Target: a cytoplasmic protein from an unclassified Sphingomonas.

Target sequence: MSDGTPRAWTVADLAAALSTPDLADTLTAESVGPVDPVLHVRMHHHGDLAIFVSCSGEQIVVSTLLWPVDEQPDADAFNRFLLKAQKLVPLSNFAITEIDGRDYYELIGELSIESSLRLILLELTVLADNALSAAADLRAEFAA

Starting nanobody (VHH) sequence: EVQLVESGGGLVQAGGSLRLSCVASGITFSPYGLAWYRQPPGNERDWVATISGSRTYYADSVKGRFTVSRDNAKNTLYLQMNSLEPEDTATYYCWDLINLIWGQGTLVTVSS

A model of the two together, with the target as the first chain:
Amino acid sequence: MSDGTPRAWTVADLAAALSTPDLADTLTAESVGPVDPVLHVRMHHHGDLAIFVSCSGEQIVVSTLLWPVDEQPDADAFNRFLLKAQKLVPLSNFAITEIDGRDYYELIGELSIESSLRLILLELTVLADNALSAAADLRAEFAA
Amino acid sequence: EVQLVESGGGLVQAGGSLRLSCVASGITFSPYGLAWYRQPPGNERDWVATISGSRTYYADSVKGRFTVSRDNAKNTLYLQMNSLEPEDTATYYCWDLINLIWGQGTLVTVSS
């Protein structure tokens, strides 16, 4: 059905593909930035969780922000803990990204630039699920 | 033929319970992004509940009264509706986000 796959996605192509009526109750997607655009996705069933999607070279990167690293007790040990535990979190990985000079934990997914819309929807959904559950569970487990 | 078929709708008195089922045929339900929606007579379609992986999510209007679940062996999605109110009257649809397919709908009427 709406599994039309371009050979290589752009942010503009994703914005169009994700803006169909069938998806409107589940998510909204908006291209942000005229140069090197990023897709801003809001997952409505996940409390309007923001997911950012970029298309660069051979991959699509999806990302959602978690919390600042400087607010994490024992961050060096926590970072090591995350690296050991993250394979238990399906289709998502932990990373650190810098925003305006401040480091944040983020949850990311990486897909081939040629992935089907079906796989992109799967990744968005799983990333949102993990952001609301698995990240909090691992943070709590580390503190126990 | 790929289709989602809801059943279990009907007439029930306020305070009653119903269990809706949605069976997928010709396709296996996605592990993620399965939802129930409802469309009250003369109104727009509203989201009701989602089950995705091990997580469930509910609209505020049904939280605590409705439970979404699934049985993968039967390729079936369920909605348990308790403490039904007249405003729950609607046609209920199942939706598989990943596979982009809607069910045909089942009517639930809650009488006072």
């Amino acid at each position: 059905m709406s599994d039309g796959t371009p050979r290589a996605w752009t942010v503009a192509d994703l914005a169009a593909a994700l803006s169909t009526p069938d998806l409107a109750d589940t998510l909204t997607a908006e291209s942000v930035g005229p140069v090197d655009p990023v897709l801003h996705v809001r997952m409505h069933h996940h409390g309007d969780l923001a997911i950012f999607v970029s298309c660069s070279g051979e991959q699509i990167v999806v990302s959602t922000l978690l919390w600042p690293v400087d607010e994490q007790p024992d961050a060096d040990a926590f970072n090591r803990f995350l690296l050991k535990a993250q394979k238990l979190v399906p289709l998502s990985n932990f990373a650190i990204t810098e925003i305006d000079g401040r480091d944040y934990y983020e949850l990311i997914g990486e897909l081939s630039i040629e992935s089907s819309l079906r796989l992109i929807l799967l990744e968005l959904t799983v990333l949102a699920d993990n952001a609301l559950s698995a990240a909090a569970d691992l943070r709590a487990e580390f503190a126990a | 033929e790929v289709q989602l078929v809801e059943s279990g709708g009907g007439l029930v008195q306020a305070g009653g319970s119903l269990r809706l089922s949605c069976v997928a045929s010709g396709i296996t339900f996605s592990p993620y992004g399965l939802a129930w929606y409802r469309q009250p007579p003369g109104n727009e379609r509203d989201w009701v509940a989602t089950i995705s992986g091990s997580r469930t999510y509910y609209a505020d209007s049904v939280k605590g009264r409705f439970t979404v679940s699934r049985d993968n062996a039967k390729n079936t999605l369920y909605l348990q509706m308790n403490s039904l109110e007249p405003e729950d009257t609607a046609t209920y649809y199942c939706w598989d986000l990943i596979n982009l397919i809607w069910g045909q709908g089942t009517l639930v009427t809650v009488s006072s």

All structures and changes in binding here are computed predictions, with no measurement to confirm them.

## Trial 1: I98V

After I98V, the binder is predicted to hold the target more loosely than the reference (the best design so far, here the start). In CDR3, binder I98 packs against target R118, L121 and L122. Valine, one carbon shorter, no longer reaches L121, and binder W47 loses its hydrogen bond to target H45. The smaller side chain probably covers this helical patch less well. I98 stays.

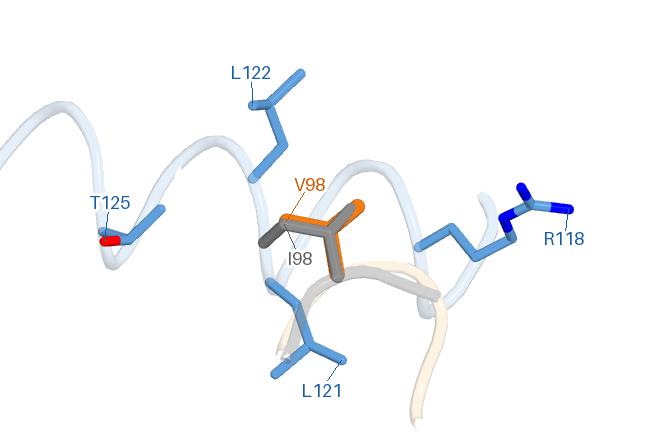
I98V beside target R118, L121, L122 and T125, with the old side chain gray, the new one orange and target residues blue. Each close-up shows one of several predicted models, with close polar atoms joined by dashes; some don't hold up in repeat predictions, and the text doesn't count them.

## Trial 2: S52L and L97R

In the S52L/L97R variant, predicted recognition of the target is far poorer. Binder S52 in the reference hydrogen-bonds to target D129, and binder L97 rests against target T26. The variant cannot be placed reliably. Leucine cannot make serine's bond, and arginine brings charge to a packing site, so either could be responsible. Both are dropped.

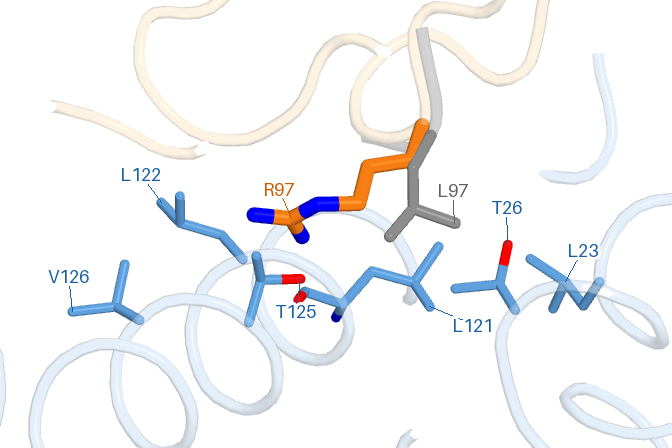
L97R overlaid on the reference pose, near target L23, T26, L121 and T125.

## Trial 3: G33R and N99Q

Relative to the reference, G33R with N99Q seems to strongly disfavor complex formation in the model. Binder G33 only grazes target T125, while binder N99 hydrogen-bonds to target R118. No dependable binding geometry emerges for the variant. Arginine may not fit where glycine sits, or the longer glutamine may misplace its amide. Neither edit is kept.

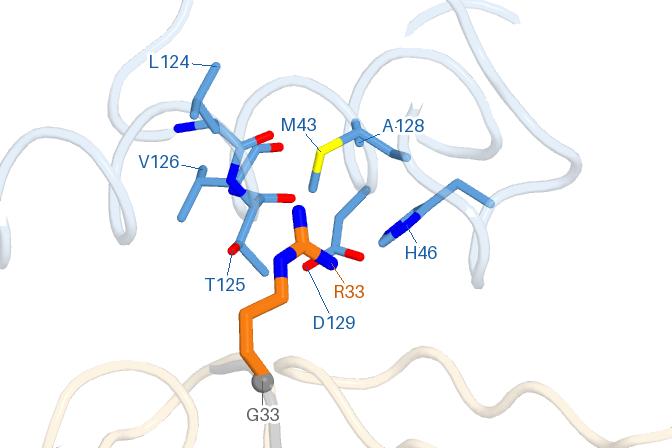
G33R overlaid on the reference pose, near target H46, T125 and D129.

## Trial 4: R55E and Y57N

Summed up briefly, R55E with Y57N is predicted to be much worse. In CDR2, R55 lies against target S133, and Y57 both contacts target H46 and hydrogen-bonds to target D129. The variant's placement is uncertain. Glutamate may be repelled by D129, and asparagine probably lacks tyrosine's reach, but the effects cannot be separated. The reference stands.

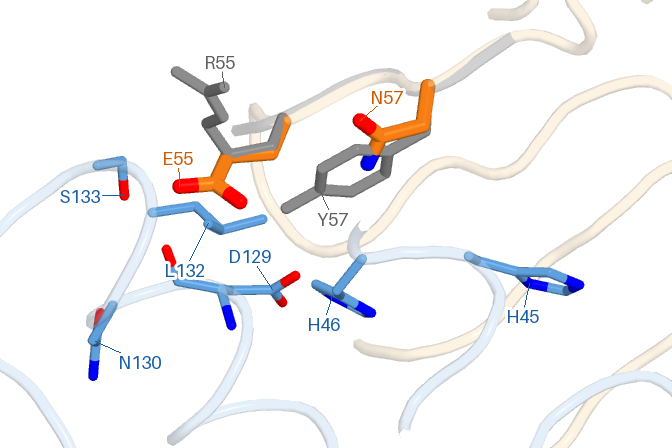
R55E and Y57N overlaid on the reference pose, near target H46, D129 and S133.

## Trial 5: S54G

After S54G, the binder is expected to grip the target more tightly than the reference does. Neither residue at this CDR2 position touches the target consistently, though binder T50 gains packing against target H45. Glycine allows backbone angles that are unfavorable for serine, so the loop may settle more comfortably. S54G is carried forward.

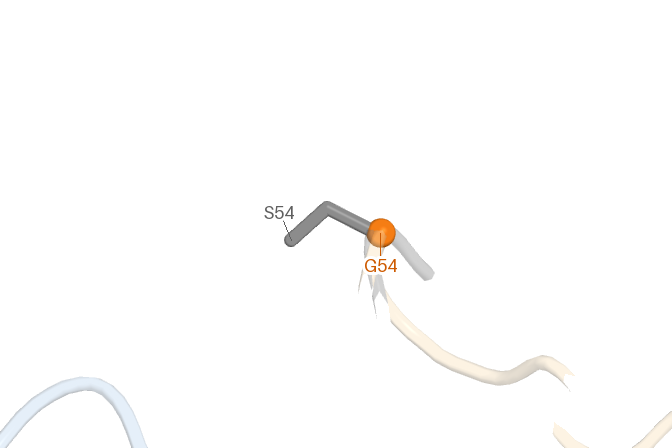
S54G, with no target residue close enough to draw.

## Trial 6: L100E

In the L100E variant, modelled recognition is much poorer. Binder L100 in CDR3 nestles against target L23 and L121. Glutamate merely brushes target L117 and L121, and binder W95 loses its packing on target D22. A carboxylate is costly to strip of water, and these leucines likely offer little in return. L100 stays.

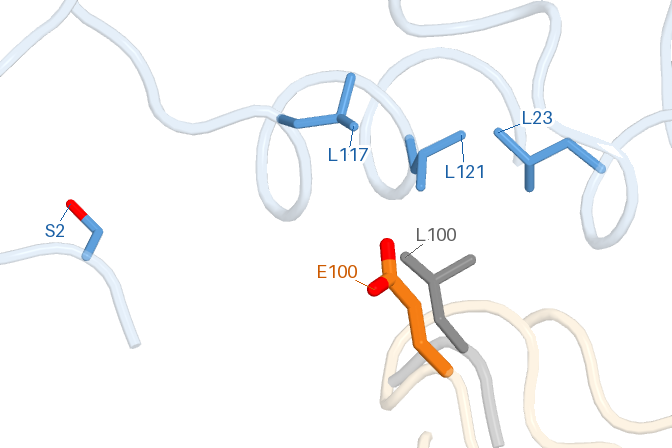
L100E beside target L23, L117 and L121.

## Trial 7: Y32I

Relative to the reference, Y32I is predicted to disfavor complex formation sharply. Binder Y32 in CDR1 sits on target L122 and V126. Isoleucine keeps both and adds target T125, so the contacts do not explain the loss. The broad, flat ring may suit this helix face better than a branched chain. Y32 stays.

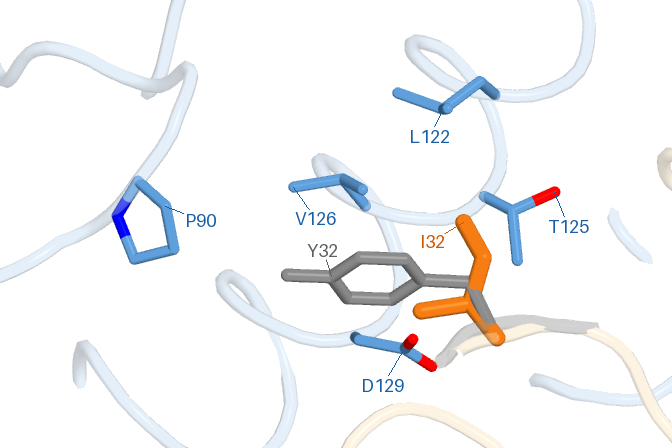
Y32I beside target L122, T125 and V126.

## Trial 8: W95Y and L97I

In a word, the prediction for W95Y with L97I is better. Binder W95 packs against target D22, whereas tyrosine hydrogen-bonds to that residue's backbone. I97 retains leucine's contact with target T26, and neighboring binder I98 now reaches target T125. The gain could come from the new bond, a snugger CDR3 or both. Both edits join S54G in the reference.

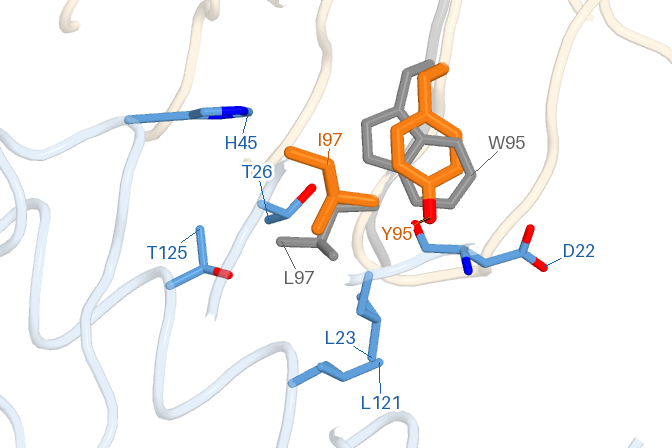
W95Y and L97I beside target D22, L23, T26 and T125.

## Trial 9: T50V

After T50V, the binder's computed hold is far looser than the reference's. Binder T50 in CDR2 both packs against and hydrogen-bonds to target H45. Valine has nearly the same shape but no hydroxyl, and keeps only the packing. That points to the polar contact, although binder R55 also loses a salt bridge to target D137, and binder W102 a hydrogen bond to target D22. T50 stays.

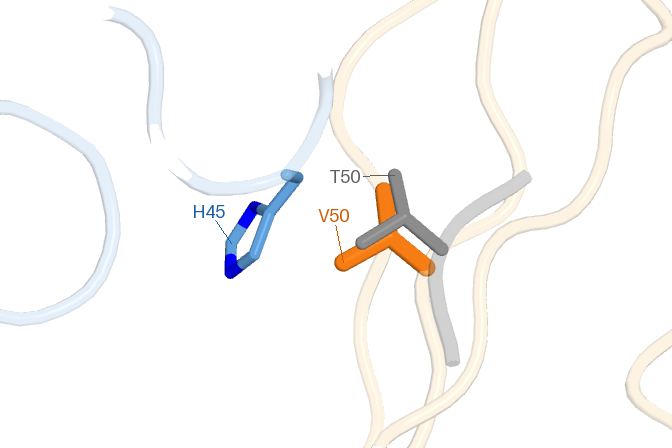
T50V beside target H45.

## Trial 10: Y32L

In the Y32L variant, recognition is predicted to be far poorer. Tyrosine covers target L122 and V126, but the leucine variant has no trustworthy pose to compare. Taken with Y32I, this suggests that hydrophobicity alone cannot replace tyrosine here. The edit is dropped.

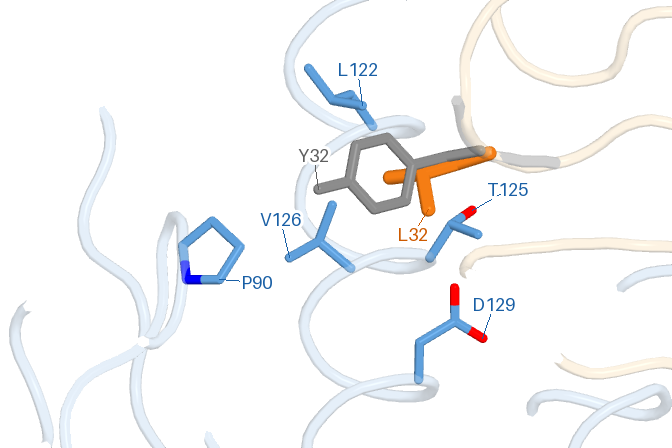
Y32L with target P90, L122 and V126.

## Trial 11: G54N and Y95W

Relative to the reference, G54N with Y95W seems to leave modelled complex formation about unchanged. Binder position 54 still has no consistent target partner. Tryptophan trades the bond to target D22's backbone for packing on D22 and a hydrogen bond to target T26, while binder R55 loses its salt bridge to target D137. The edits may each be tolerated or may offset one another. The reference keeps G54 and Y95.

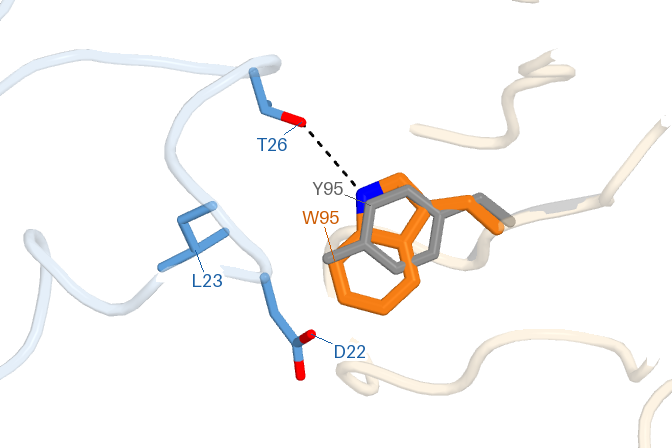
Y95W beside target D22, L23 and T26.

## Trial 12: A35K

The computed verdict on A35K, in short, is much worse. Binder A35 only skims target H45. Lysine hydrogen-bonds to H45 and presses against target T26, but the pose shifts. Binder framework residue Y37 loses its packing and hydrogen bond with H45, along with its bond to the backbone of target D25. The long side chain apparently disrupts more than it adds. A35 stays.

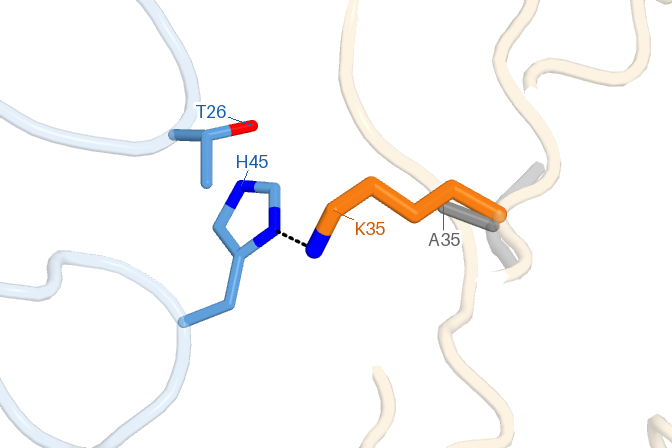
A35K beside target T26 and H45.

## Trial 13: Y95F

After Y95F, the binder is predicted to hold on more tightly than the reference. Without the hydroxyl, the ring gives up its bond to target D22's backbone and packs against target D22 and L23. Binder Y37 also loses its bond to the backbone of target D25. Nonpolar packing here seems to outweigh those bonds, perhaps because no hydroxyl has to shed water. F95 is carried forward.

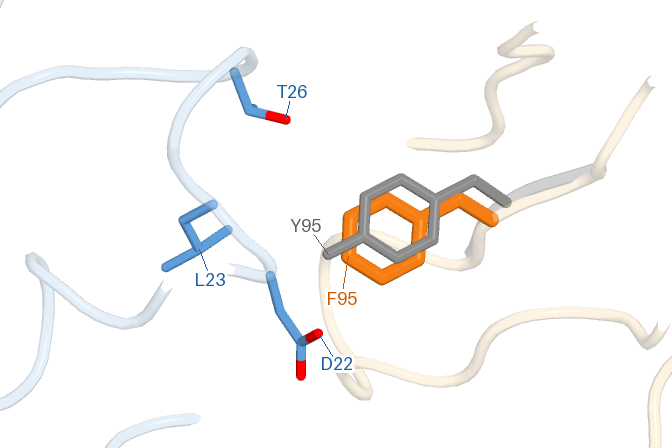
Y95F beside target D22, L23 and T26.

## Trial 14: Y32L and I98M

In the Y32L/I98M variant, expected recognition is much poorer. L32 touches target L122 and V126, as tyrosine does. Binder I98 spans target R118, L122 and T125, but methionine retains only L122. Binder Y37 regains its bond to target D25's backbone. Y32L already fares badly alone, so methionine's share of the loss is unknown. Neither edit is kept.

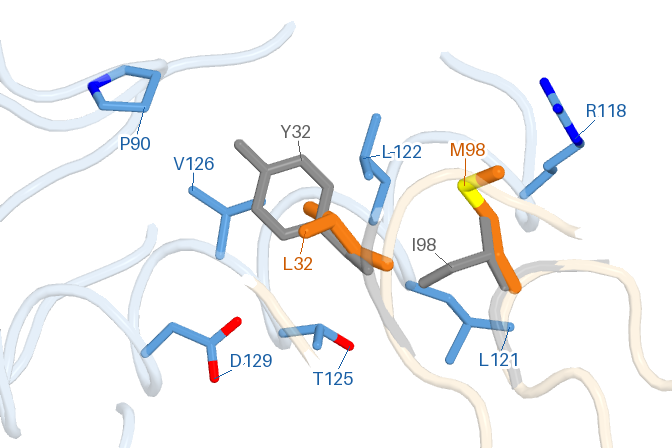
Y32L and I98M beside target R118, L122, T125 and V126.

## Trial 15: T50Q

Relative to the reference, T50Q appears to heavily disfavor the modelled complex. Threonine's packing and hydrogen bond with target H45 give way to glancing contact with target H45 and H46. Binder Y37 and W47 lose their hydrogen bonds to H45, and Y37 its packing there too. Glutamine is polar but probably too long for this cluster. T50 stays.

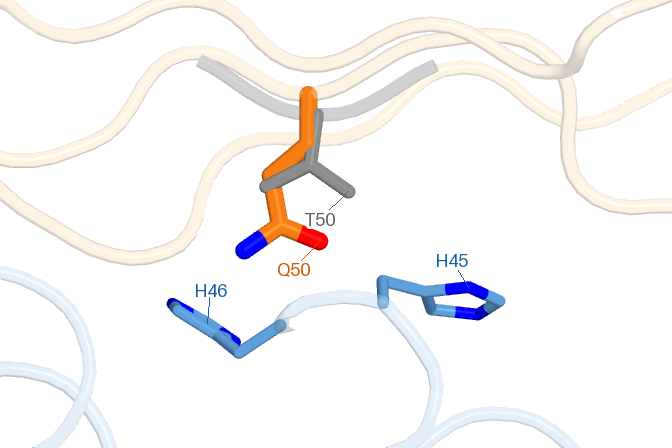
T50Q beside target H45 and H46.

## What the target wants

The best design comes from trial 13. It carries S54G, W95F and L97I, and is predicted to bind far better than the start.

Final sequence: EVQLVESGGGLVQAGGSLRLSCVASGITFSPYGLAWYRQPPGNERDWVATISGGRTYYADSVKGRFTVSRDNAKNTLYLQMNSLEPEDTATYYCFDIINLIWGQGTLVTVSS

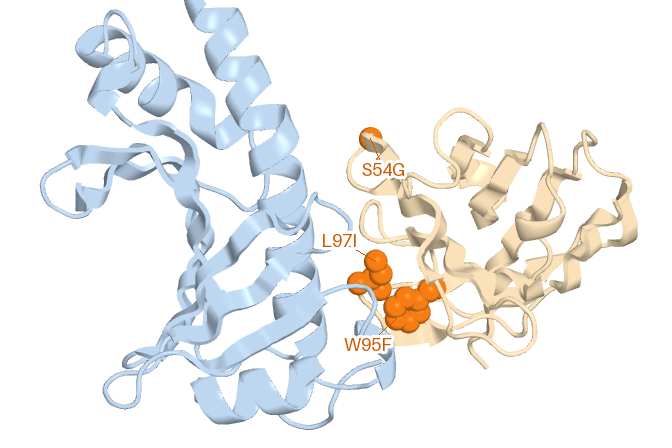
The final complex, with the target pale blue, the binder pale orange and side chains that differ from the start as orange spheres.

Over target L23, L121, L122 and V126, the predictions favor well-shaped hydrophobic packing from the binder: tyrosine at 32, isoleucine at 98 and leucine at 100. Beside target D22 and L23, binder position 95 does best with phenylalanine among the aromatics tried. Binder I97 fits against target T26, though its own contribution is never isolated.

Around target H45, they favor a compact polar cluster of binder Y37, W47 and T50, with a short hydroxyl-bearing side chain at 50 and a small one at 35. The best design also retains hydrogen bonds from binder S52 and Y57 to target D129, N99 to target R118, and W102 to target D22. Glycine at binder position 54 appears to help indirectly.

The predictions argue against aliphatic replacements for binder Y32, a shorter side chain at 98, negative charge at 100, and long side chains at 35 or 50. Extra contacts are no guarantee, since A35K makes its own while breaking its neighbor's.